A phenylalanine on a long target helix, its ring within reach of both helices of the binder, was the most distinctive residue of this site. The target was the terminase gpP N-terminus-related DNA-binding protein of an unclassified Synechococcus, or possibly one domain of it, and the binder was a 79-residue minibinder. All structures and binding outcomes here came from computational prediction, and none was measured experimentally.

Target: MTPQMRQAARLYADGYSQEKIAERLSIRQKTVSNWATQCPLWQQEVTLIQAQLFHESNARTLKLANVCIPTLGDFIADPNTPPQHRLAAIGLTLQHARHQADHALRVRQAEALEQRIAAIEALQEQQAIDIEHRPVHELASGF

Starting binder: SEASDKLLQAMQVSDSLIDAYGRLSEAFESLVARGAPQSTINEVAAALREVDAAIDVAGDVLYTALREWRRERRRRRRR

Folding the sequences together gives this model.
Amino acid sequence: MTPQMRQAARLYADGYSQEKIAERLSIRQKTVSNWATQCPLWQQEVTLIQAQLFHESNARTLKLANVCIPTLGDFIADPNTPPQHRLAAIGLTLQHARHQADHALRVRQAEALEQRIAAIEALQEQQAIDIEHRPVHELASGF
Amino acid sequence: SEASDKLLQAMQVSDSLIDAYGRLSEAFESLVARGAPQSTINEVAAALREVDAAIDVAGDVLYTALREWRRERRRRRRR
Repeated sequence: MTPQMRQAARLYADGYSQEKIAERLSIRQKTVSNWATQCPLWQQEVTLIQAQLFHESNARTLKLANVCIPTLGDFIADPNTPPQHRLAAIGLTLQHARHQADHALRVRQAEALEQRIAAIEALQEQQAIDIEHRPVHELASGF
Repeated sequence: SEASDKLLQAMQVSDSLIDAYGRLSEAFESLVARGAPQSTINEVAAALREVDAAIDVAGDVLYTALREWRRERRRRRRR
């Protein structure tokens, strides 16, 4: 991939339209469209950059949570917090705990699925090996 | 109080955006792992960028509201 193609992939991952990318790089929109539809290496670069950006953004999300959760605790504990606000803050704390529990369940389900796929792939590889090296008597009995 | 109202609202918005980001991030990773069409991946990526921008704004609002709430709390305790 050329430096221009990499720059276009970065802009696309940042959310620029193909038209805006073409304008910024002084190239035809058709060129960017051809990369997006006909260049798997370019598409892969876009996805890689998107994944990197969201990984970094996740850290910022964790920082926000690390401020919010202790603040809820202080807010609830303050005797001057109006009763209506205290109840709402308790509700938010419970919602956050539920979201974390749901996330953990989804992570376990994704891990379990990944393990099943790996096991299926290993079984398919073993079956291919077995077919190539199957003894004659086993083939007769397998029927 | 107004400080309590603003802080509570900022925390409510922050919690909603954190949850939305988590759900969309999981969807993005799943689509990539499954080899979904690039157009579908890009739609989720666009939603993630929108939520990420909202998280940035929510963080600024939360810090401002928290600072004001803490200042008001300190004044009450000194009395």

That phenylalanine, target F54, met binder F28, A45, L48 and R49. Each candidate was built on the running best and compared with it.

## Candidate 1

S4->A was predicted to bind about as well as the starting design. Near the beginning of the binder's first helix, either side chain rested against target F75, suggesting that the hydroxyl added little.

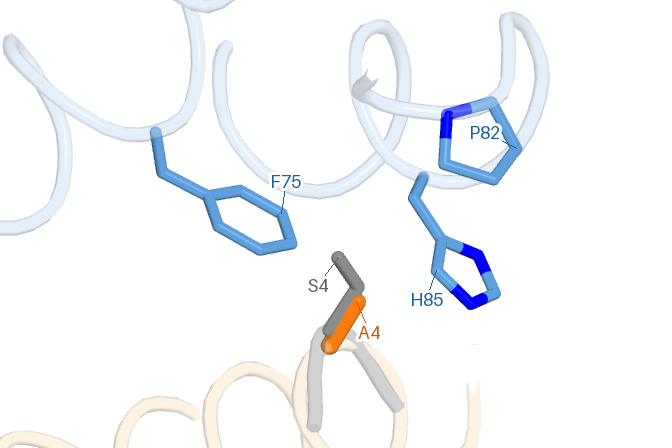
S4->A beside target F75, P82 and H85, with the old side chain gray, the new one orange and target residues blue. These views use one predicted model apiece and draw its polar contacts as dashes; the description keeps to bonds found in a majority of the models.

## Candidate 2

D15->S was predicted to bind better and became the running best. In the first helix, the aspartate had lain against target L92, whereas serine touched target H96 and hydrogen-bonded to it. A small neutral hydroxyl probably suited this partly nonpolar spot better than a carboxylate, which is costly to strip of water.

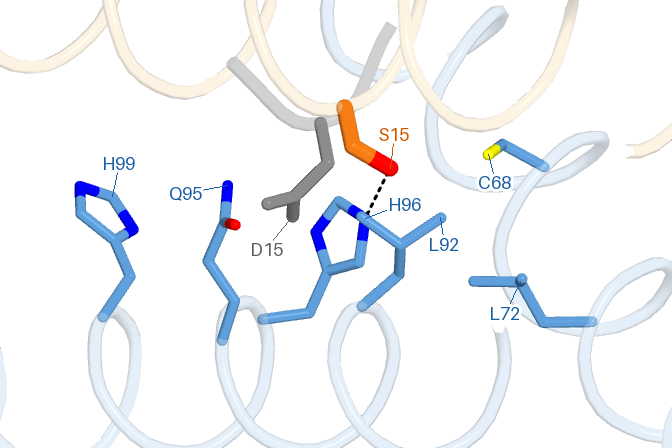
D15->S among target L92, Q95, H96 and H99.

## Candidate 3

L7->Y was strongly disfavored by the calculation. Leucine had packed against target T71 and F75. Tyrosine kept F75 and hydrogen-bonded to T71, but binder M11 lost both of those partners and binder S14 lost target L64. The larger ring may have displaced the neighboring nonpolar packing.

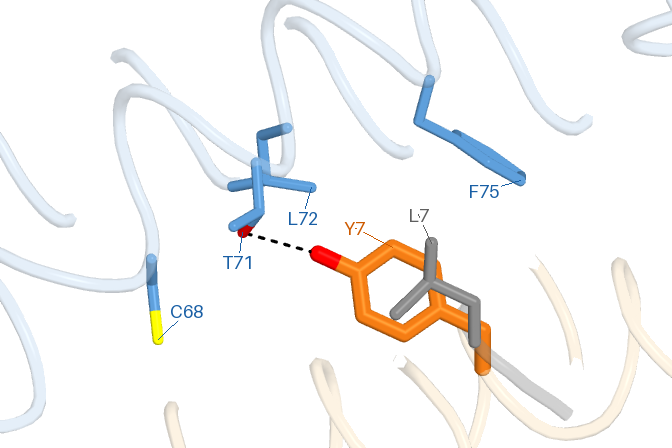
L7->Y with target C68, T71, L72 and F75.

## Candidate 4

The predicted effect of D19->S was neutral, and the running best stood. This first-helix aspartate had only grazed target Q95 and H99, and serine grazed Q95 alone. Removing a charge apparently mattered little this far toward the rim.

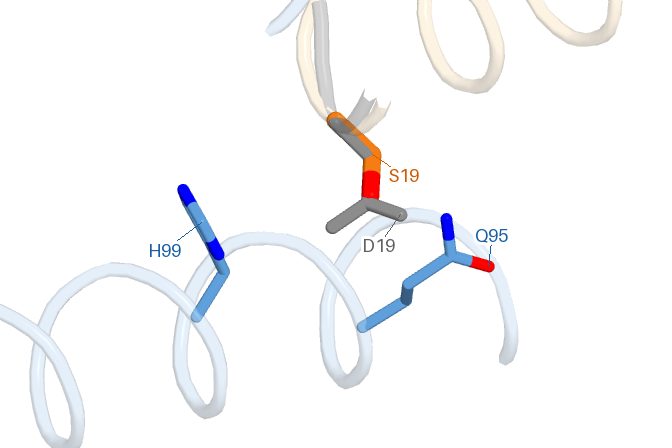
D19->S near target Q95 and H99.

## Candidate 5

S4->W, L8->W, S14->I and N42->R together were far less likely to bind, by the model, which could not place the binder reliably. The original residues had all engaged the target: S4 at H85, L8 at F75 through A89, S14 at L64 and C68, and N42 at Y12 and Q50. Every replacement was larger, so crowding was plausible, but no single cause could be identified.

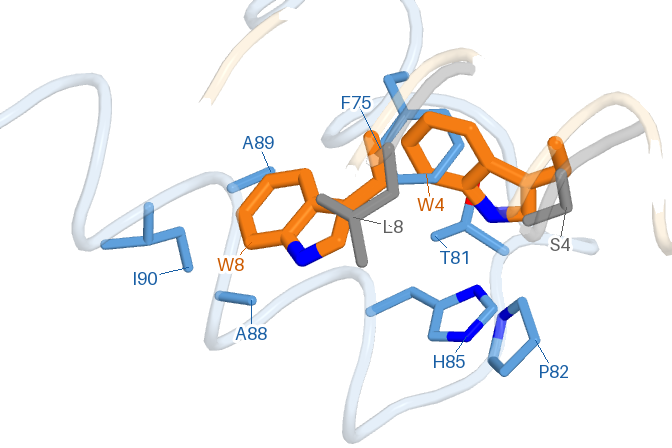
L8->W and S4->W laid onto the earlier design's pose, near target F75, P82, H85 and A88.

## Candidate 6

L66->A left predicted binding essentially unchanged and was not kept. The second-helix leucine had only brushed target V67 and T71, so shortening it seemed to sacrifice little.

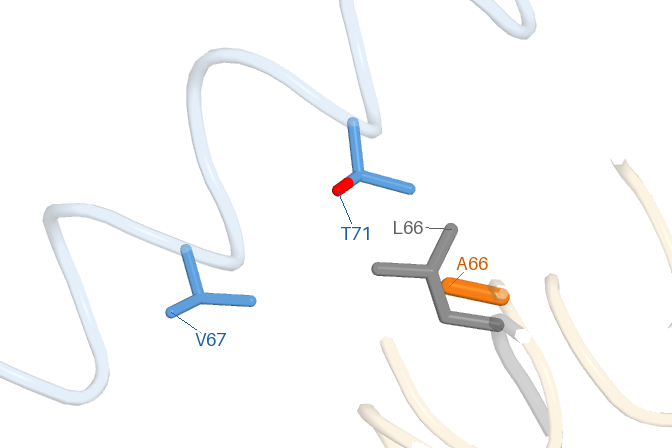
L66->A opposite target V67 and T71.

## Candidate 7

Q38->F was computed to be favorable and was carried forward. At the start of the binder's second helix, glutamine had touched target Q43 and hydrogen-bonded to target T47. Phenylalanine gave up that bond but settled among target Y12, A36, W42, Q43 and V46. Burying a ring in this aromatic and aliphatic pocket likely outweighed the lost polar contact.

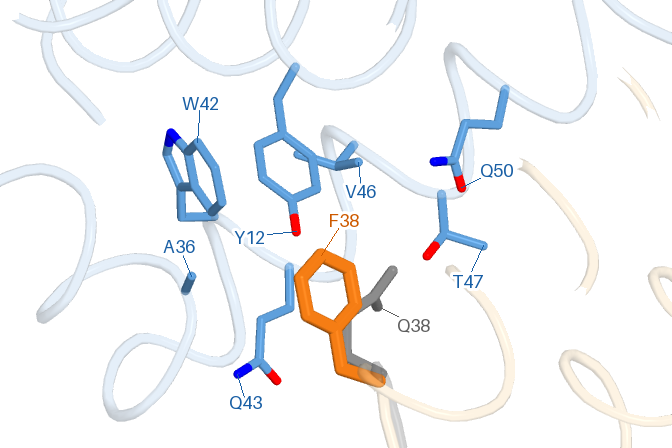
Q38->F among target Y12, A36, W42, Q43 and V46.

## Candidate 8

L8->F was predicted to bind worse. Both side chains met target H85 and A88, but the ring traded target F75 for Q84. Binder L7 also lost target T71, and binder M11 shifted its contacts. In this setting, the ring may have unsettled the packing of the first helix.

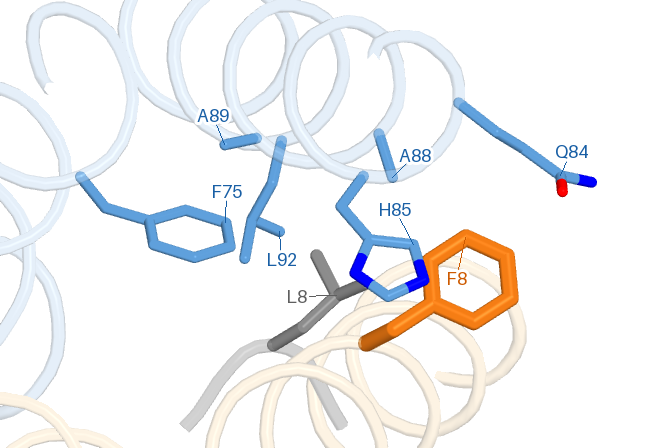
L8->F near target F75, Q84, H85 and A88.

## Candidate 9

The combination of I18->Q, E26->W, D56->E and R76->I was disfavored by the calculation. Isoleucine 18 had packed against target T61, L64, A65 and H96, while glutamine retained only T61 and A65. Binder positions 26 and 56 lost salt bridges to target R106 and R60, respectively, and position 76 drew away from target N80. A polar amide on a largely nonpolar patch was one possible cause among several.

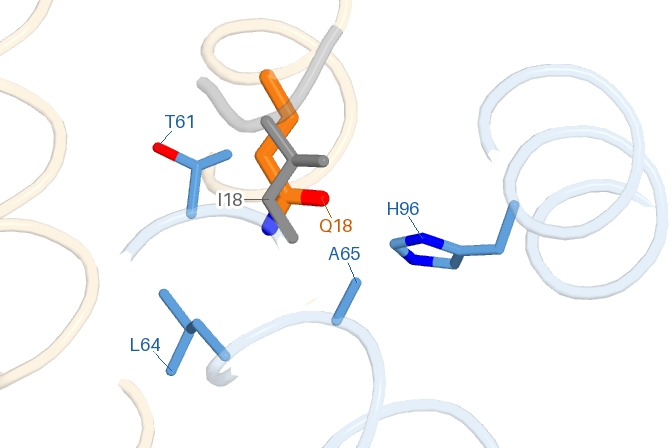
I18->Q with target T61, L64, A65 and H96.

## Candidate 10

S14->M had a negative predicted effect. Methionine kept serine's contact with target L64 and reached target C68, but binder M11 lost C68 and binder S15 lost its hydrogen bond to target H96. The longer side chain seemed to gain its contact at its neighbors' expense.

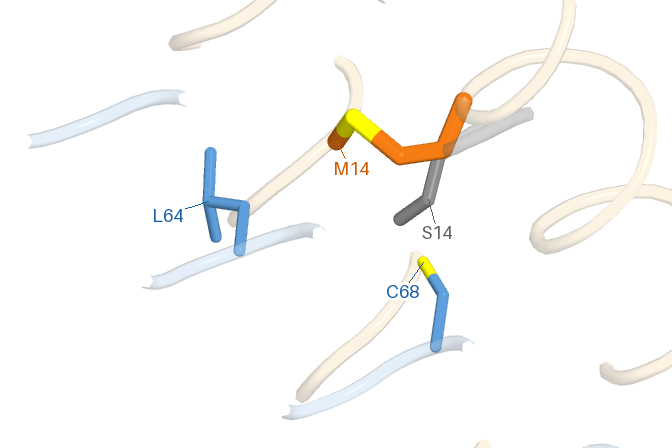
S14->M facing target L64 and C68.

## Candidate 11

F28->I, F38->W, L48->W and D56->E were jointly predicted to bind much worse. Isoleucine 28 kept target F54 but lost Q50 and A51, and tryptophan 38 lacked the contact with target W42. Tryptophan 48 spread from target F54 onto L53 and S57, while binder R49 lost F54 and position 56 lost its salt bridge to target R60. Disturbed packing around F54 may have contributed, though the mutations could not be separated.

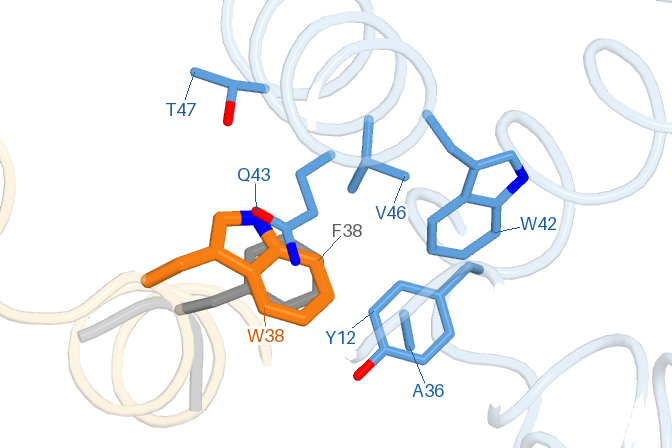
F38->W among target Y12, A36, W42, Q43 and V46.

## Candidate 12

With V32->L, F38->M, I41->V and R73->I, the binder was less likely to bind, by the model. Position 32 still met target T47, and positions 41 and 73 remained marginal. Methionine 38 lost target V46, and binder D56 lost its salt bridge to target R60. A flexible chain may have filled the pocket less well than a ring, although this was not tested alone.

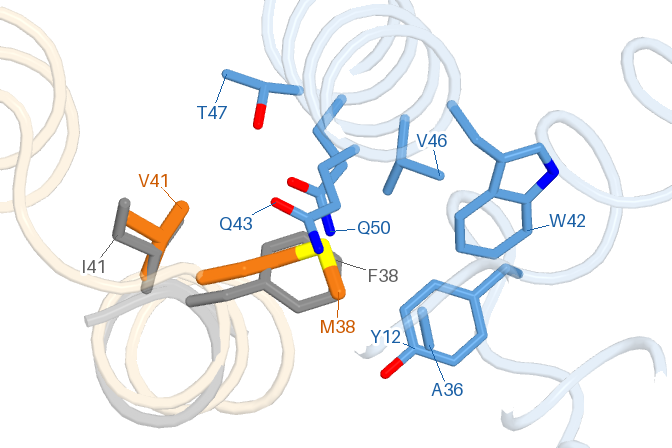
F38->M and I41->V near target Y12, W42, V46, T47 and Q50.

## Candidate 13

E26->H was neither favored nor disfavored by the calculation and was not adopted. This first-helix glutamate had formed a salt bridge with target R106, which histidine scarcely reached. The ion pair appeared dispensable, as solvent-exposed ones often are.

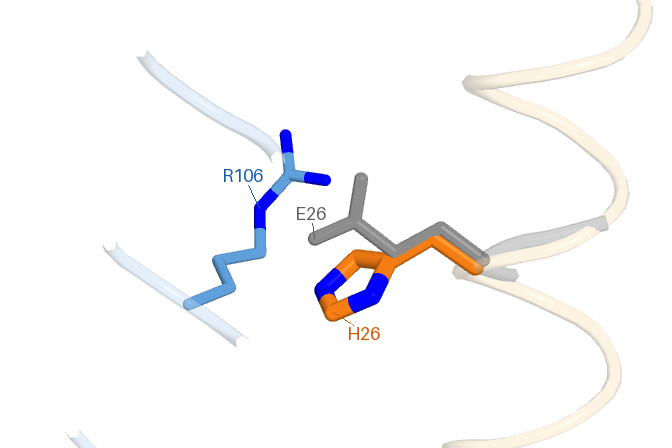
E26->H beside target R106.

## Candidate 14

L8->F, Y21->F, F28->W and G59->Y together were predicted to bind better, and all four entered the running best. Tryptophan 28 kept target Q50, A51 and F54, added T47 and hydrogen-bonded to Q50. In the second helix, tyrosine 59 covered target K63, L64 and V67, where glycine had hardly reached L64.

Phenylalanine 21 retained target S57, N58 and T61 but gave up a hydrogen bond to the backbone of target F54. Phenylalanine 8, unfavorable alone in candidate 8, here kept target F75 along with H85 and A88. Broader aromatic coverage plausibly explained the gain, but no one mutation could be credited.

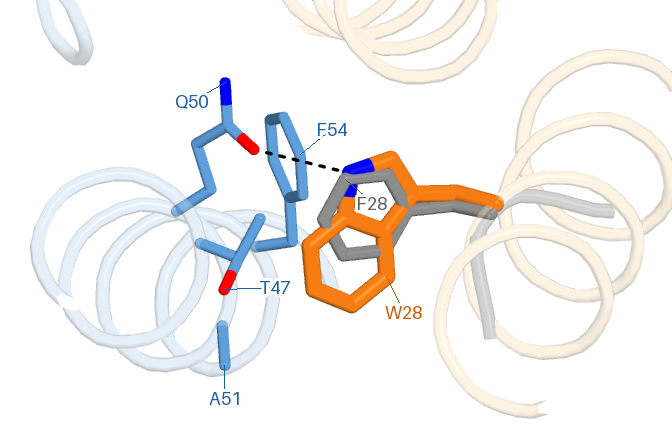
F28->W against target T47, Q50, A51 and F54.

## Candidate 15

D5->T, F8->L, S15->T and T64->E had no clear net effect on predicted binding and were set aside. Leucine 8 kept the ring's partners and added target A89, while threonine 15 preserved the hydrogen bond to target H96. Binder position 5 remained peripheral, and position 64 had no lasting contact. The result suggested that the ring at position 8 was not essential.

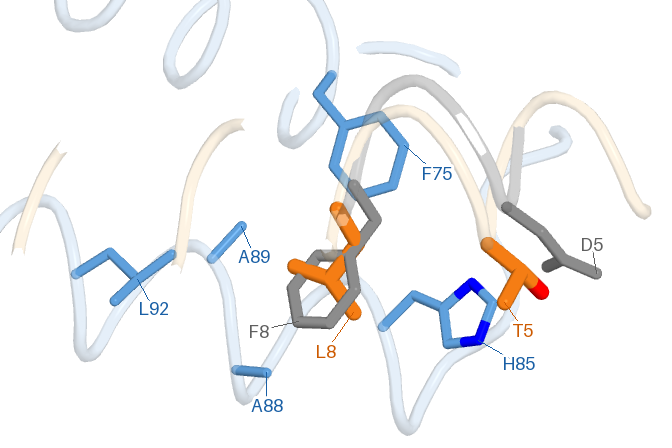
F8->L and D5->T near target F75, H85, A88 and A89.

## Candidate 16

F8->Y was computed to be about as favorable as the running best, which was retained. Both rings lay against target F75, H85 and A88, and the added hydroxyl found no new partner.

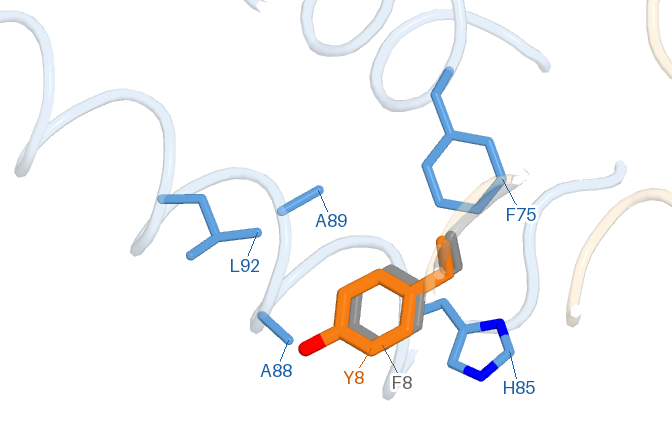
F8->Y with target F75, H85 and A88.

## Candidate 17

For I18->F, E26->N, F38->Y and A58->G, the predicted effect was strongly negative. Phenylalanine 18 kept target T61 but left L64, A65 and H96 for Q95 and H99. Tyrosine 38 retained the pocket contacts, while binder positions 26 and 58 lost touch with target R106 and L64, respectively. Farther along the first helix, binder F8 lost target F75. A poor fit at position 18 or a helix weakened by glycine could have contributed, but neither was isolated.

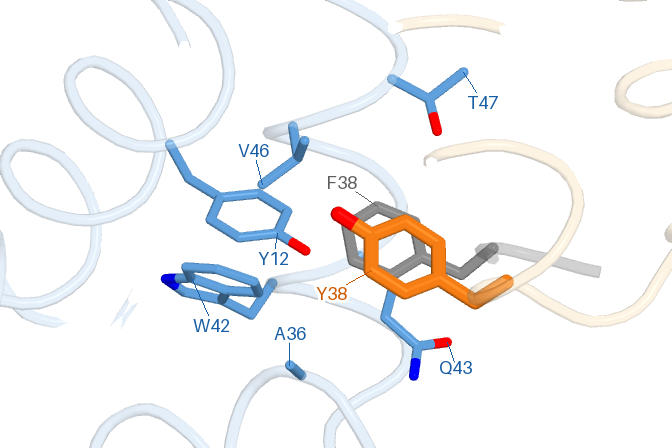
F38->Y among target Y12, A36, W42, Q43 and V46.

## Candidate 18

G22->T made no appreciable difference to predicted binding and was not kept. The first-helix glycine had only skirted target H99, and threonine made no persistent contact, consistent with a position outside the interface.

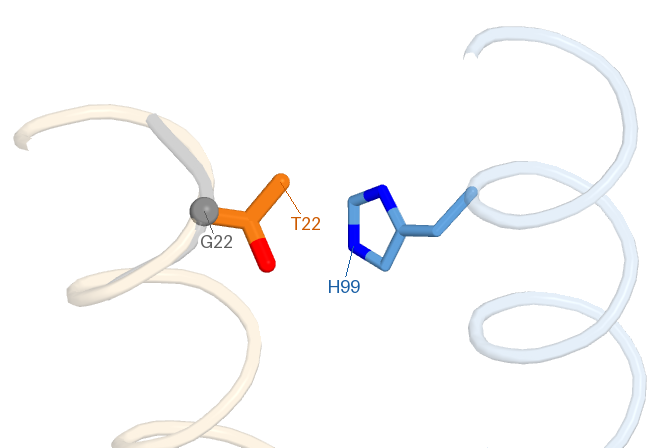
G22->T near target H99.

## Candidate 19

L66->I was about as likely to bind, by the model, as the running best, which stayed in place. Both isomers rested on target T71, so the branching of the side chain appeared unimportant.

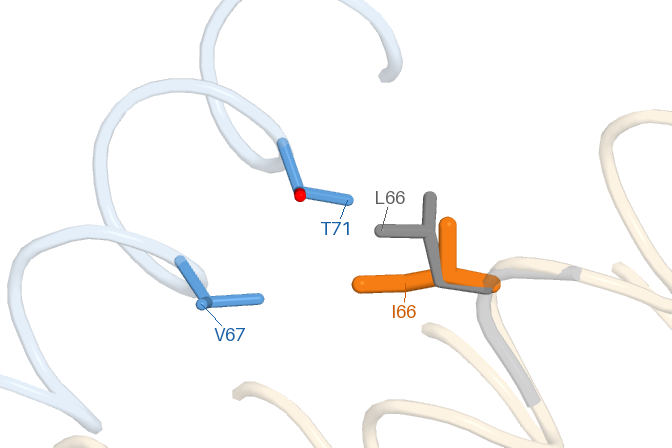
L66->I opposite target V67 and T71.

## The final design and what the target favored

Candidate 14 was the best design overall, carrying L8->F, D15->S, Y21->F, F28->W, Q38->F and G59->Y. It was predicted to bind far better than the starting design, with a confidently modelled interface.

Final binder: SEASDKLFQAMQVSSSLIDAFGRLSEAWESLVARGAPFSTINEVAAALREVDAAIDVAYDVLYTALREWRRERRRRRRR

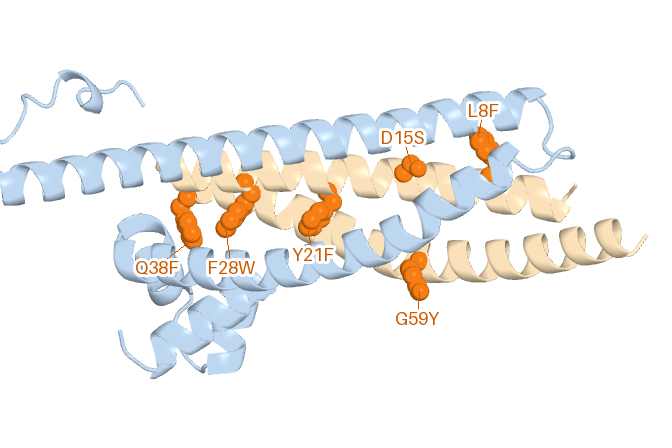
The final complex, with the target pale blue, the binder pale orange and side chains that differ from the start as orange spheres.

The predictions favored an extended, mostly nonpolar interface. The clearest gains came from phenylalanine at binder position 38, in the pocket lined by target Y12, W42 and V46, and from a small neutral hydroxyl at position 15, beside target H96. Binder F21, W28 and Y59 were favored as part of a group, covering the target from T47 to V67. Binder L7, M11 and I18 supplied aliphatic packing, and position 8 accepted leucine, phenylalanine or tyrosine in the final setting.

The calculation disfavored extra bulk at binder positions 7 and 14, and both combinations that replaced I18. It was largely indifferent to the mutations tried singly at positions 4, 19, 22, 26 and 66. The predictions thus favored rings where the target had room for them, and the avoidance of larger side chains that displaced neighboring contacts.